# Side-chain changes in a nanobody against a Cellulomonas YdhG-like protein

The target is a YdhG-like domain-containing protein from Cellulomonas.

Target sequence: MARGDAPASTVEEYLDALPAADAAALRRVRDEILALVPGGDQRISYQVPCVTYRDRPLVSLSRARDHLSLHLQSPPLARALAGTVTDVRWSGATAHFTADAPPSRATLEQVVRGRIAEVDARLDARSAGRG

Starting nanobody (VHH), numbered sequentially along the chain: QWQLVESGGGLVQAGGSLRLSCTASGFTVSKYVMGWYRQTAGNEREWVAFILFGGFTLYADSVKGRFTISRDNAKNTVYLQMNSLKPEDTAVYYCAAIPLSRLSVREENMQYWGQGTPVTVSS

Modelled complex:
């Protein structure tokens, strides 16, 4: 979507440029994720919407020609979830879905919980090590 | 009403192994994020390992490859298998639980703590 025009500078600019159904679905997923993330925020990162936690990337969302994507940015977490989470199609660290079949709340909770744990572990280990 | 009881600590020579156990009563471990922390005298508690809802595990860099966290839901018990122990692993080890309502694994979100089990690794 944004690849044919100047890159979006805000999440809403990105979403506003998409077909209506895709924009609505990504907005709903983004809103559910933000509601789960303590102190969560959002920005554009690598030209796509990115939800942040403690000023670190948590997950990203994008639209491709024939699907929507939730990028976990964690191959180990995606592998762990792919064994039991079946309402999305897994490809590497990415969950693919369509506007009419978004990830369930339970799926989003597991993704968010795993990613938050990784960010907390990384940041708190760095803090303990540097005093 | 709720309780976490650690066991399996003790004195062991460097290079040795110990298996810590943490048995819960009053709640189901599979519905919590369970973790192990450790604390040396005069220092803040540091996390060691977490096992998340669904079995995803995380380890502190200092123990990765040597320690394994696991869960036995039938026994309502979480384990920490500690191999290739070093003197710097000497600490009191605590089991902790974070409820489902809290997404962050930061220490301030722990709802239940065990009493601690001391581990001493002699050189």

All structures and binding effects described here are computed predictions rather than measurements.

## Trial 1: L103K

L103K, in CDR3, is predicted to be very harmful, and the starting design remains the running best. The leucine rests against target R113, whereas the lysine variant cannot be placed on the target with confidence. A likely reason is that lysine gives up a nonpolar contact and brings a positive charge next to the arginine.

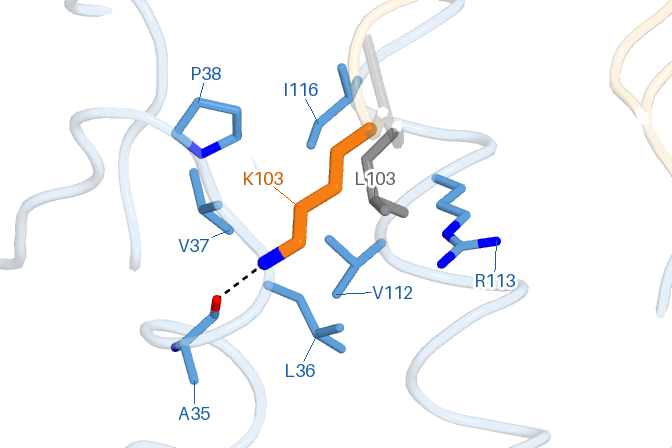
L103K near target L36, V112, R113 and I116, with the old side chain in gray, the new one in orange and target residues in blue. Throughout, dashed lines are the polar contacts of just the one model drawn; the text follows the consensus of the predictions, so the two can differ.

## Trial 2: V29F, I98E, L100R and L103F

V29F in CDR1, together with I98E, L100R and L103F in CDR3, scores far below the running best and is dropped. Before the changes, binder V29 and I98 make no steady contact, the L100 backbone hydrogen-bonds to target R113, and L103 lies against that same arginine. Afterward there is no reliable pose. The new arginine may repel target R113, but none of the four changes can be singled out.

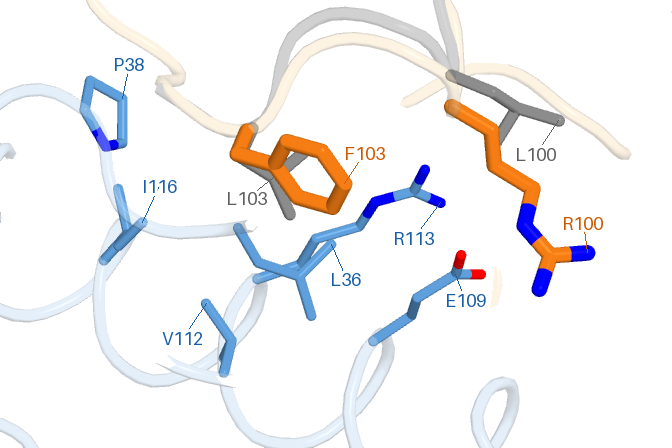
L103F and L100R, shown with target L36, E109, R113 and I116.

## Trial 3: P99Y

With P99Y in CDR3, the nanobody is predicted to bind more weakly, so proline stays. P99 only grazes target R113, and the tyrosine variant has no dependable placement. So faint a contact does not explain the loss. Proline restricts the backbone and may help hold the loop in shape.

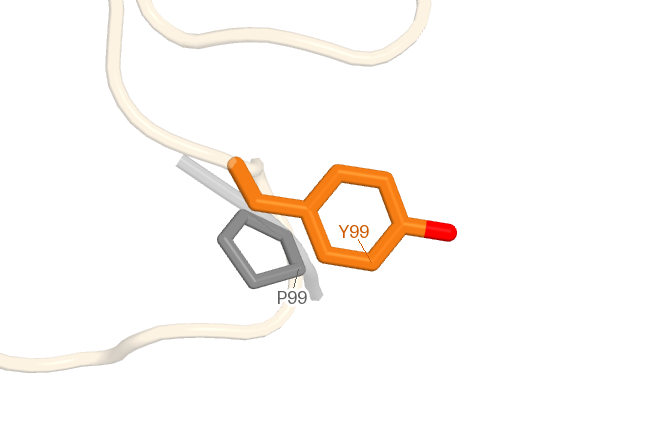
P99Y, with no target residue near enough to draw.

## Trial 4: L58K

The CDR2 change L58K scores far below the running best and is discarded. Leucine sits against A117 and E118 on a target helix. Lysine could in principle pair with the glutamate, but no convincing complex emerges. Losing the branched nonpolar surface may cost more than the charge returns.

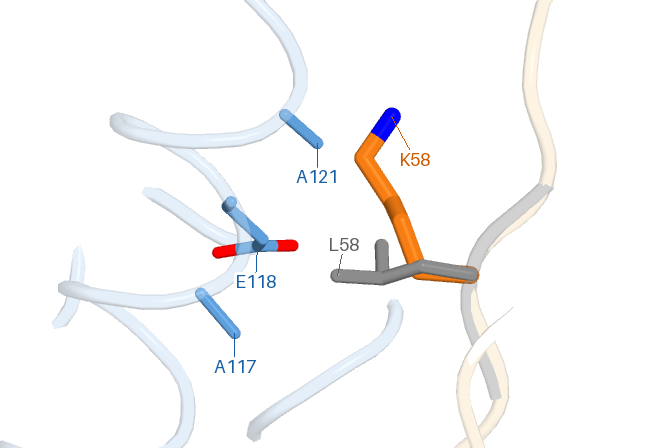
L58K laid onto the earlier design's pose, beside target A117, E118 and A121.

## Trial 5: L103Y

L103Y in CDR3 is predicted to be helpful, and this design becomes the running best. Leucine touches only target R113, while tyrosine also reaches target L36, E109, V112 and I116. The larger ring plausibly covers a mostly nonpolar patch, and its hydroxyl suits the charged residues at the edge. Phenylalanine at this position comes with three other changes in trial 2, so that result says little about the ring alone.

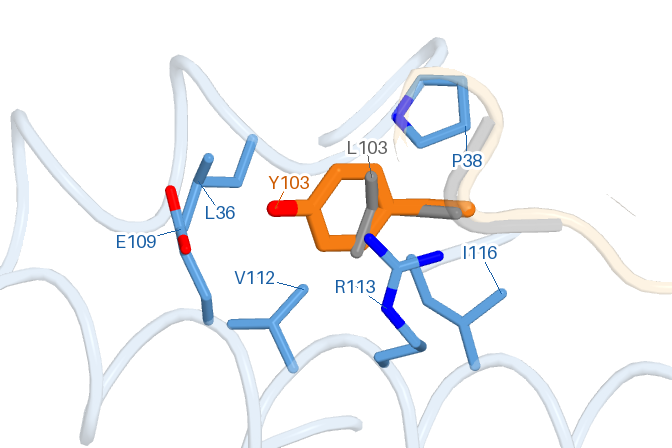
L103Y among target L36, P38, E109, V112, R113 and I116.

## Trial 6: L52Y and F56R

The CDR2 pair L52Y and F56R is predicted to weaken binding greatly, and neither is kept. In the running best, binder L52 contacts target R113 and A117, and binder F56 lies across target P76, L77, A80 and E118. The variant's placement is uncertain. Arginine seems a poor match for the largely nonpolar surface under F56, though crowding by the new tyrosine could also contribute.

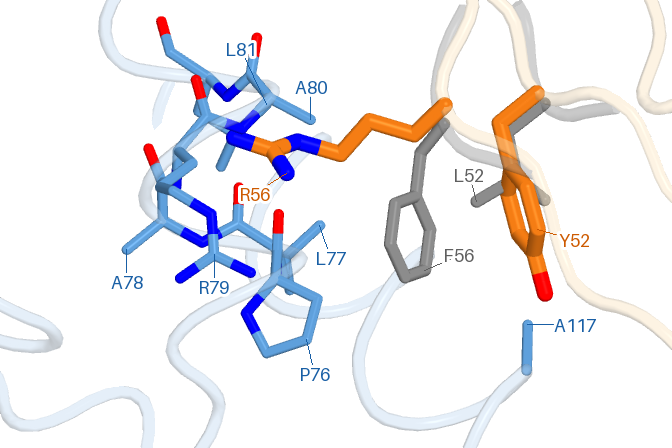
F56R and L52Y laid onto the earlier design's pose, with target P76, L77, A80 and A117.

## Trial 7: G55I and E107K

G55I in CDR2 and E107K in CDR3 together score above the running best, and both are carried forward. Neither original residue has a steady target contact. Now I55 touches target A80, and K107 forms a backbone hydrogen bond with target D124. Elsewhere, binder F50 meets target A121 and framework D61 forms a salt bridge with target R122, although binder K64 also brings a like charge near that arginine.

Isoleucine adds nonpolar surface, and replacing glutamate with lysine may suit the acidic surroundings of target D124. The trial does not separate these effects.

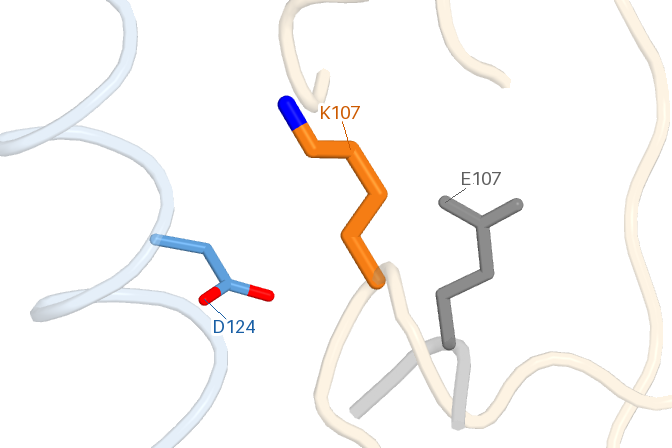
E107K beside target D124.

## Trial 8: V105F

With V105F in CDR3, the design is predicted to bind more tightly and takes over as the running best. Valine contacts target A117 and D120. Phenylalanine lies along target R113, I116 and A117 while keeping the backbone hydrogen bond to D120. The gain probably comes from the ring covering more of the helix face without disturbing that backbone anchor.

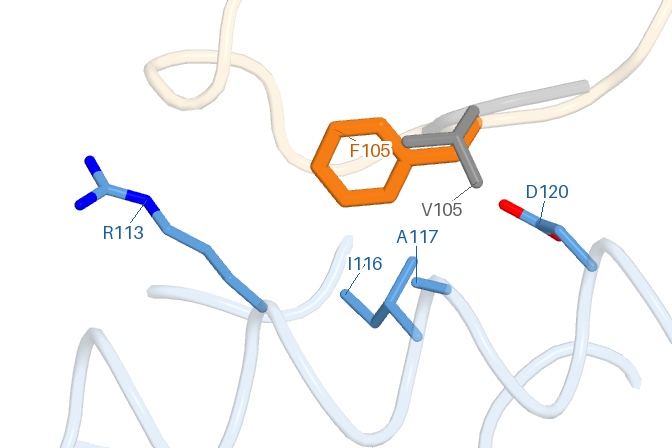
V105F with target R113, I116, A117 and D120.

## Trial 9: T57R

T57R in CDR2 is predicted to be harmless but scores about level with the running best, so it is not adopted. Neither threonine nor arginine holds a steady contact with the target, which fits a tolerant position. Binder K107 gains some packing against target D124, without evident benefit.

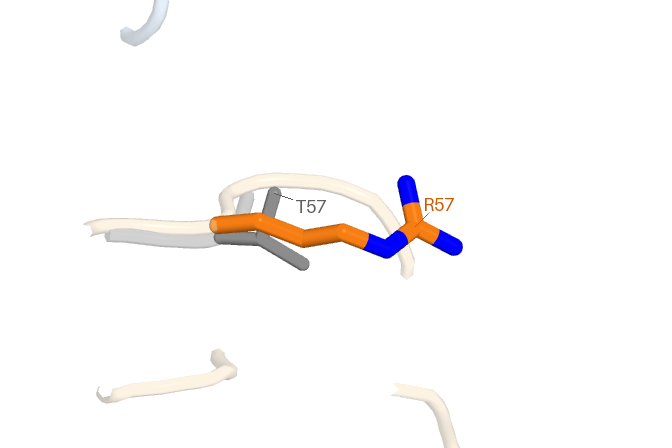
T57R, with no target residue within drawing distance.

## Trial 10: F50L, F56H, S101R and R106K

Combining F50L and F56H in CDR2 with S101R and R106K in CDR3 is predicted to be very harmful, and the running best stands. Beforehand, binder F50 rests on target A121, and F56 covers target P76, L77, A80, G114 and E118. Binder S101 brushes target R113, while R106 forms a salt bridge with target D120 despite lying near the positive target R54.

The variant yields no trustworthy pose. Reduced aromatic packing and another positive charge near target R113 are both plausible causes.

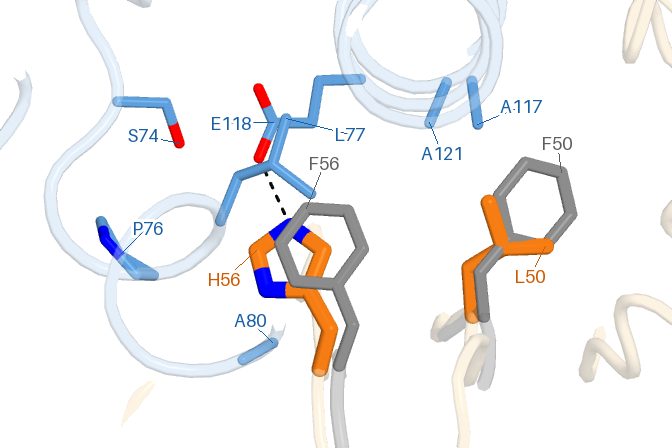
F56H and F50L, shown with target P76, L77, A80, E118 and A121.

## Trial 11: F105M

F105M in CDR3 scores far below the running best, so phenylalanine stays. Methionine keeps the backbone hydrogen bond to target D120 and touches A117 and D120, much as valine does, but it loses target R113 and I116. Because the backbone bond survives, this single change suggests that the ring's broad coverage of the helix matters and that a flexible nonpolar chain cannot replace it.

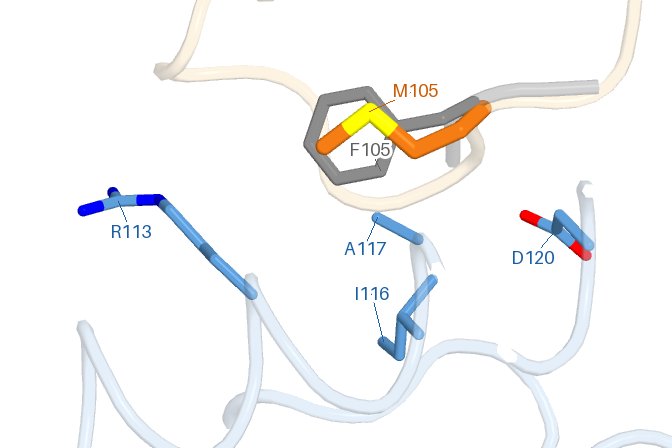
F105M beside target R113, I116, A117 and D120.

## Trial 12: F50E, I55V, F105W and E108K

A variant with F50E and I55V in CDR2 and F105W and E108K in CDR3 is predicted to bind much more weakly and is set aside. The pose shifts. Binder E50 loses the contact with target A121, while V55 still reaches target A80. W105 sits on target D120 and A121 instead of R113, I116 and A117, and its backbone hydrogen bond is gone. E108K removes a like-charge approach to target D124 but makes no steady contact.

Binder F53 also loses target G114, and Y103 loses target P38 and its hydrogen bond to R113. Tryptophan may be too bulky and glutamate too polar for their sites, but neither is tested alone.

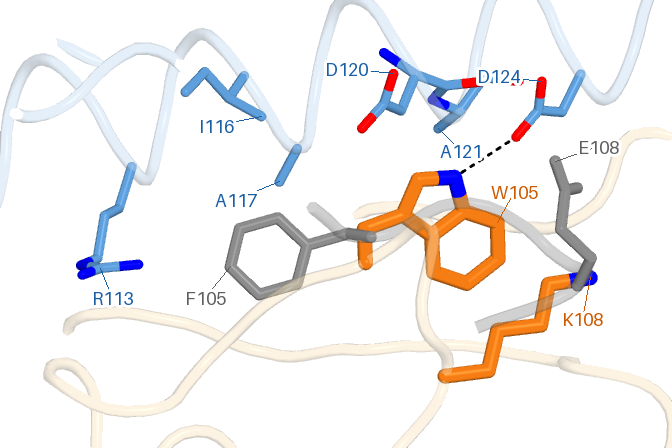
F105W and E108K with target R113, I116, A117, D120, A121 and D124.

## Trial 13: R102S

R102S in CDR3 is predicted to be roughly neutral, leaving the running best as it is. The arginine makes only glancing contact with target R113, whereas serine forms a backbone hydrogen bond to it. Meanwhile, binder Y103 loses its packing against target V112 and R113 and its hydrogen bond to R113. The gain and losses may offset each other.

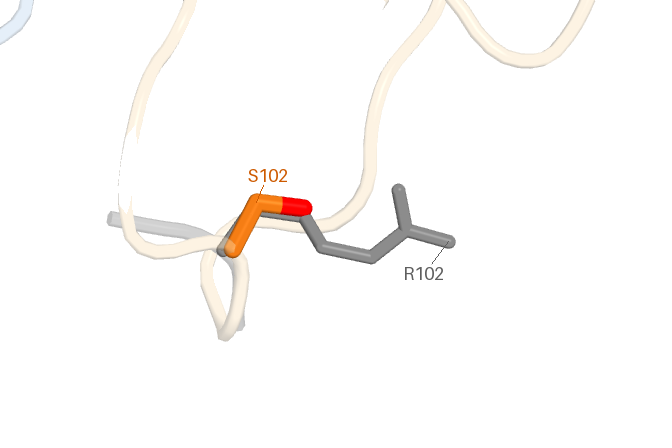
R102S, with no target residue close enough to appear.

## Trial 14: F50T, F56N, L100W and S101D

F50T and F56N in CDR2, with L100W and S101D in CDR3, score far below the running best and are rejected. The original phenylalanines cover target A121 and the patch around target P76, L77 and A80. Binder L100 has a backbone hydrogen bond to target R113, which S101 touches lightly. No clear pose is found for the variant. Trading both rings for small polar groups probably removes useful packing, although the CDR3 changes may share the blame.

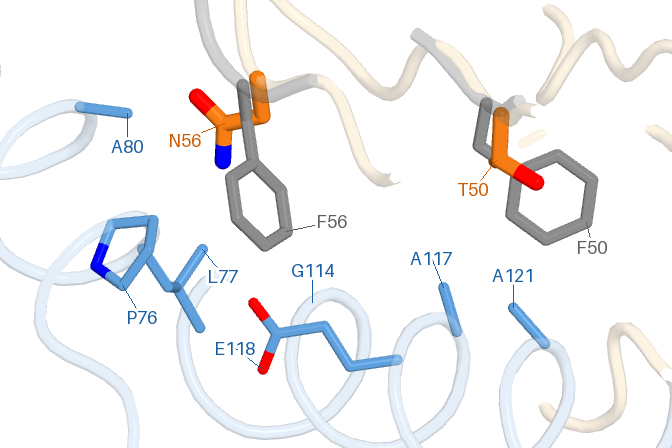
F56N and F50T near target P76, L77, A80, G114, E118 and A121.

## Trial 15: V33Y, T57R, L58R and L100A

V33Y in CDR1, T57R and L58R in CDR2, and L100A in CDR3 are jointly predicted to be helpful, and all four enter the running best. Y33 reaches target A117, where valine has no steady contact. R58 gives up leucine's contact with target A117, lies against target P76 and E118, and forms a salt bridge with E118. R57 still has no steady partner, and A100 only skims target R113, without the earlier backbone hydrogen bond.

Framework W47 gains a backbone-to-backbone hydrogen bond with target D124, and binder F50 extends onto target A117 and E118. Binder F53 loses target G114, and R106 loses its salt bridge to target D120.

The new salt bridge and the aromatic packing are reasonable explanations, but only T57R has been tried alone, with little effect. Given L58K in trial 4, positive charge at 58 seems insufficient. Arginine's reach may matter, or Y33 and F50 may cover the surface that leucine vacates.

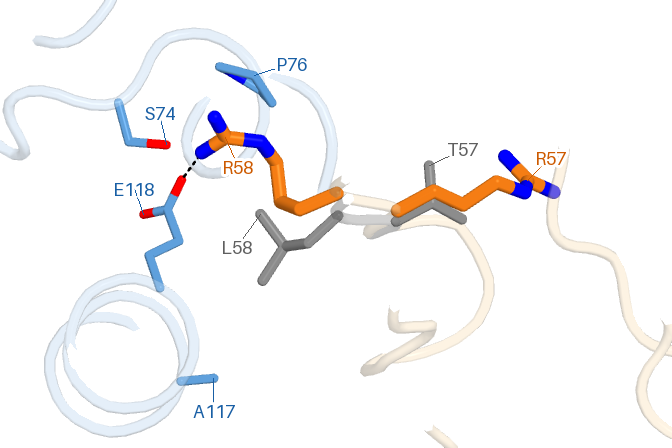
L58R and T57R with target S74, P76, A117 and E118.

## Trial 16: R58L and F105V

Restoring two starting residues, through R58L in CDR2 and F105V in CDR3, is predicted to be very harmful, and neither change is kept. L58 returns to target A117 and E118 without a salt bridge. V105 keeps the backbone bond to target D120 but loses target R113 and I116. Binder Y33 and F50 both lose target A117, and F50 also loses E118.

Binder L52 and F53 regain target A117 and G114 respectively, and A100 gains a backbone bond to target R113, apparently without compensating. The loss agrees with trials 8 and 11 on position 105, but the share due to position 58 is unresolved.

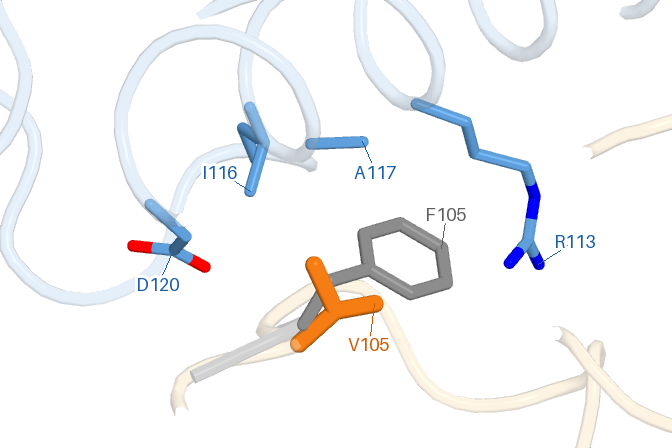
F105V alongside target R113, I116, A117 and D120.

## The final design

The overall best is the design from trial 15, which carries V33Y, G55I, T57R, L58R, L100A, L103Y, V105F and E107K. It scores far above the start, and its interface is predicted with confidence.

Final sequence: QWQLVESGGGLVQAGGSLRLSCTASGFTVSKYYMGWYRQTAGNEREWVAFILFGIFRRYADSVKGRFTISRDNAKNTVYLQMNSLKPEDTAVYYCAAIPASRYSFRKENMQYWGQGTPVTVSS

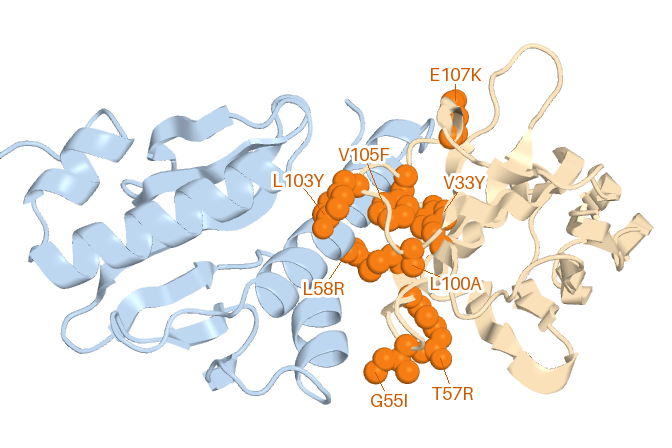
The whole final complex, with the target in pale blue, the binder in pale orange and side chains that differ from the start as orange spheres.

## What this target wants from a binder

The predictions favor aromatic coverage of the target helix around R113, I116 and A117. The clearest evidence comes from single changes in CDR3: tyrosine at binder 103, which extends toward target L36 and V112, and phenylalanine at 105, which outperforms both valine and methionine. Backbone hydrogen bonds to target R113, D120 and D124 accompany this packing.

In CDR2, the favored designs keep F56 over target P76, L77 and A80, and F50 over target A121. Every variant replacing either ring scores far lower, though always with other changes present. Also supported only in combination are binder Y33 against target A117, nonpolar I55 against A80, R58 paired with E118, and K107 near D124. Framework W47 adds packing, and D61 pairs with target R122. Binder positions 57 and 102 tolerate the substitutions tried.

The predictions argue against replacing the leucine at binder 58 or 103 with lysine, exchanging P99 for tyrosine, or giving up the ring at 105. With less certainty, they also disfavor tryptophan at 105 and polar or charged replacements for F50 and F56.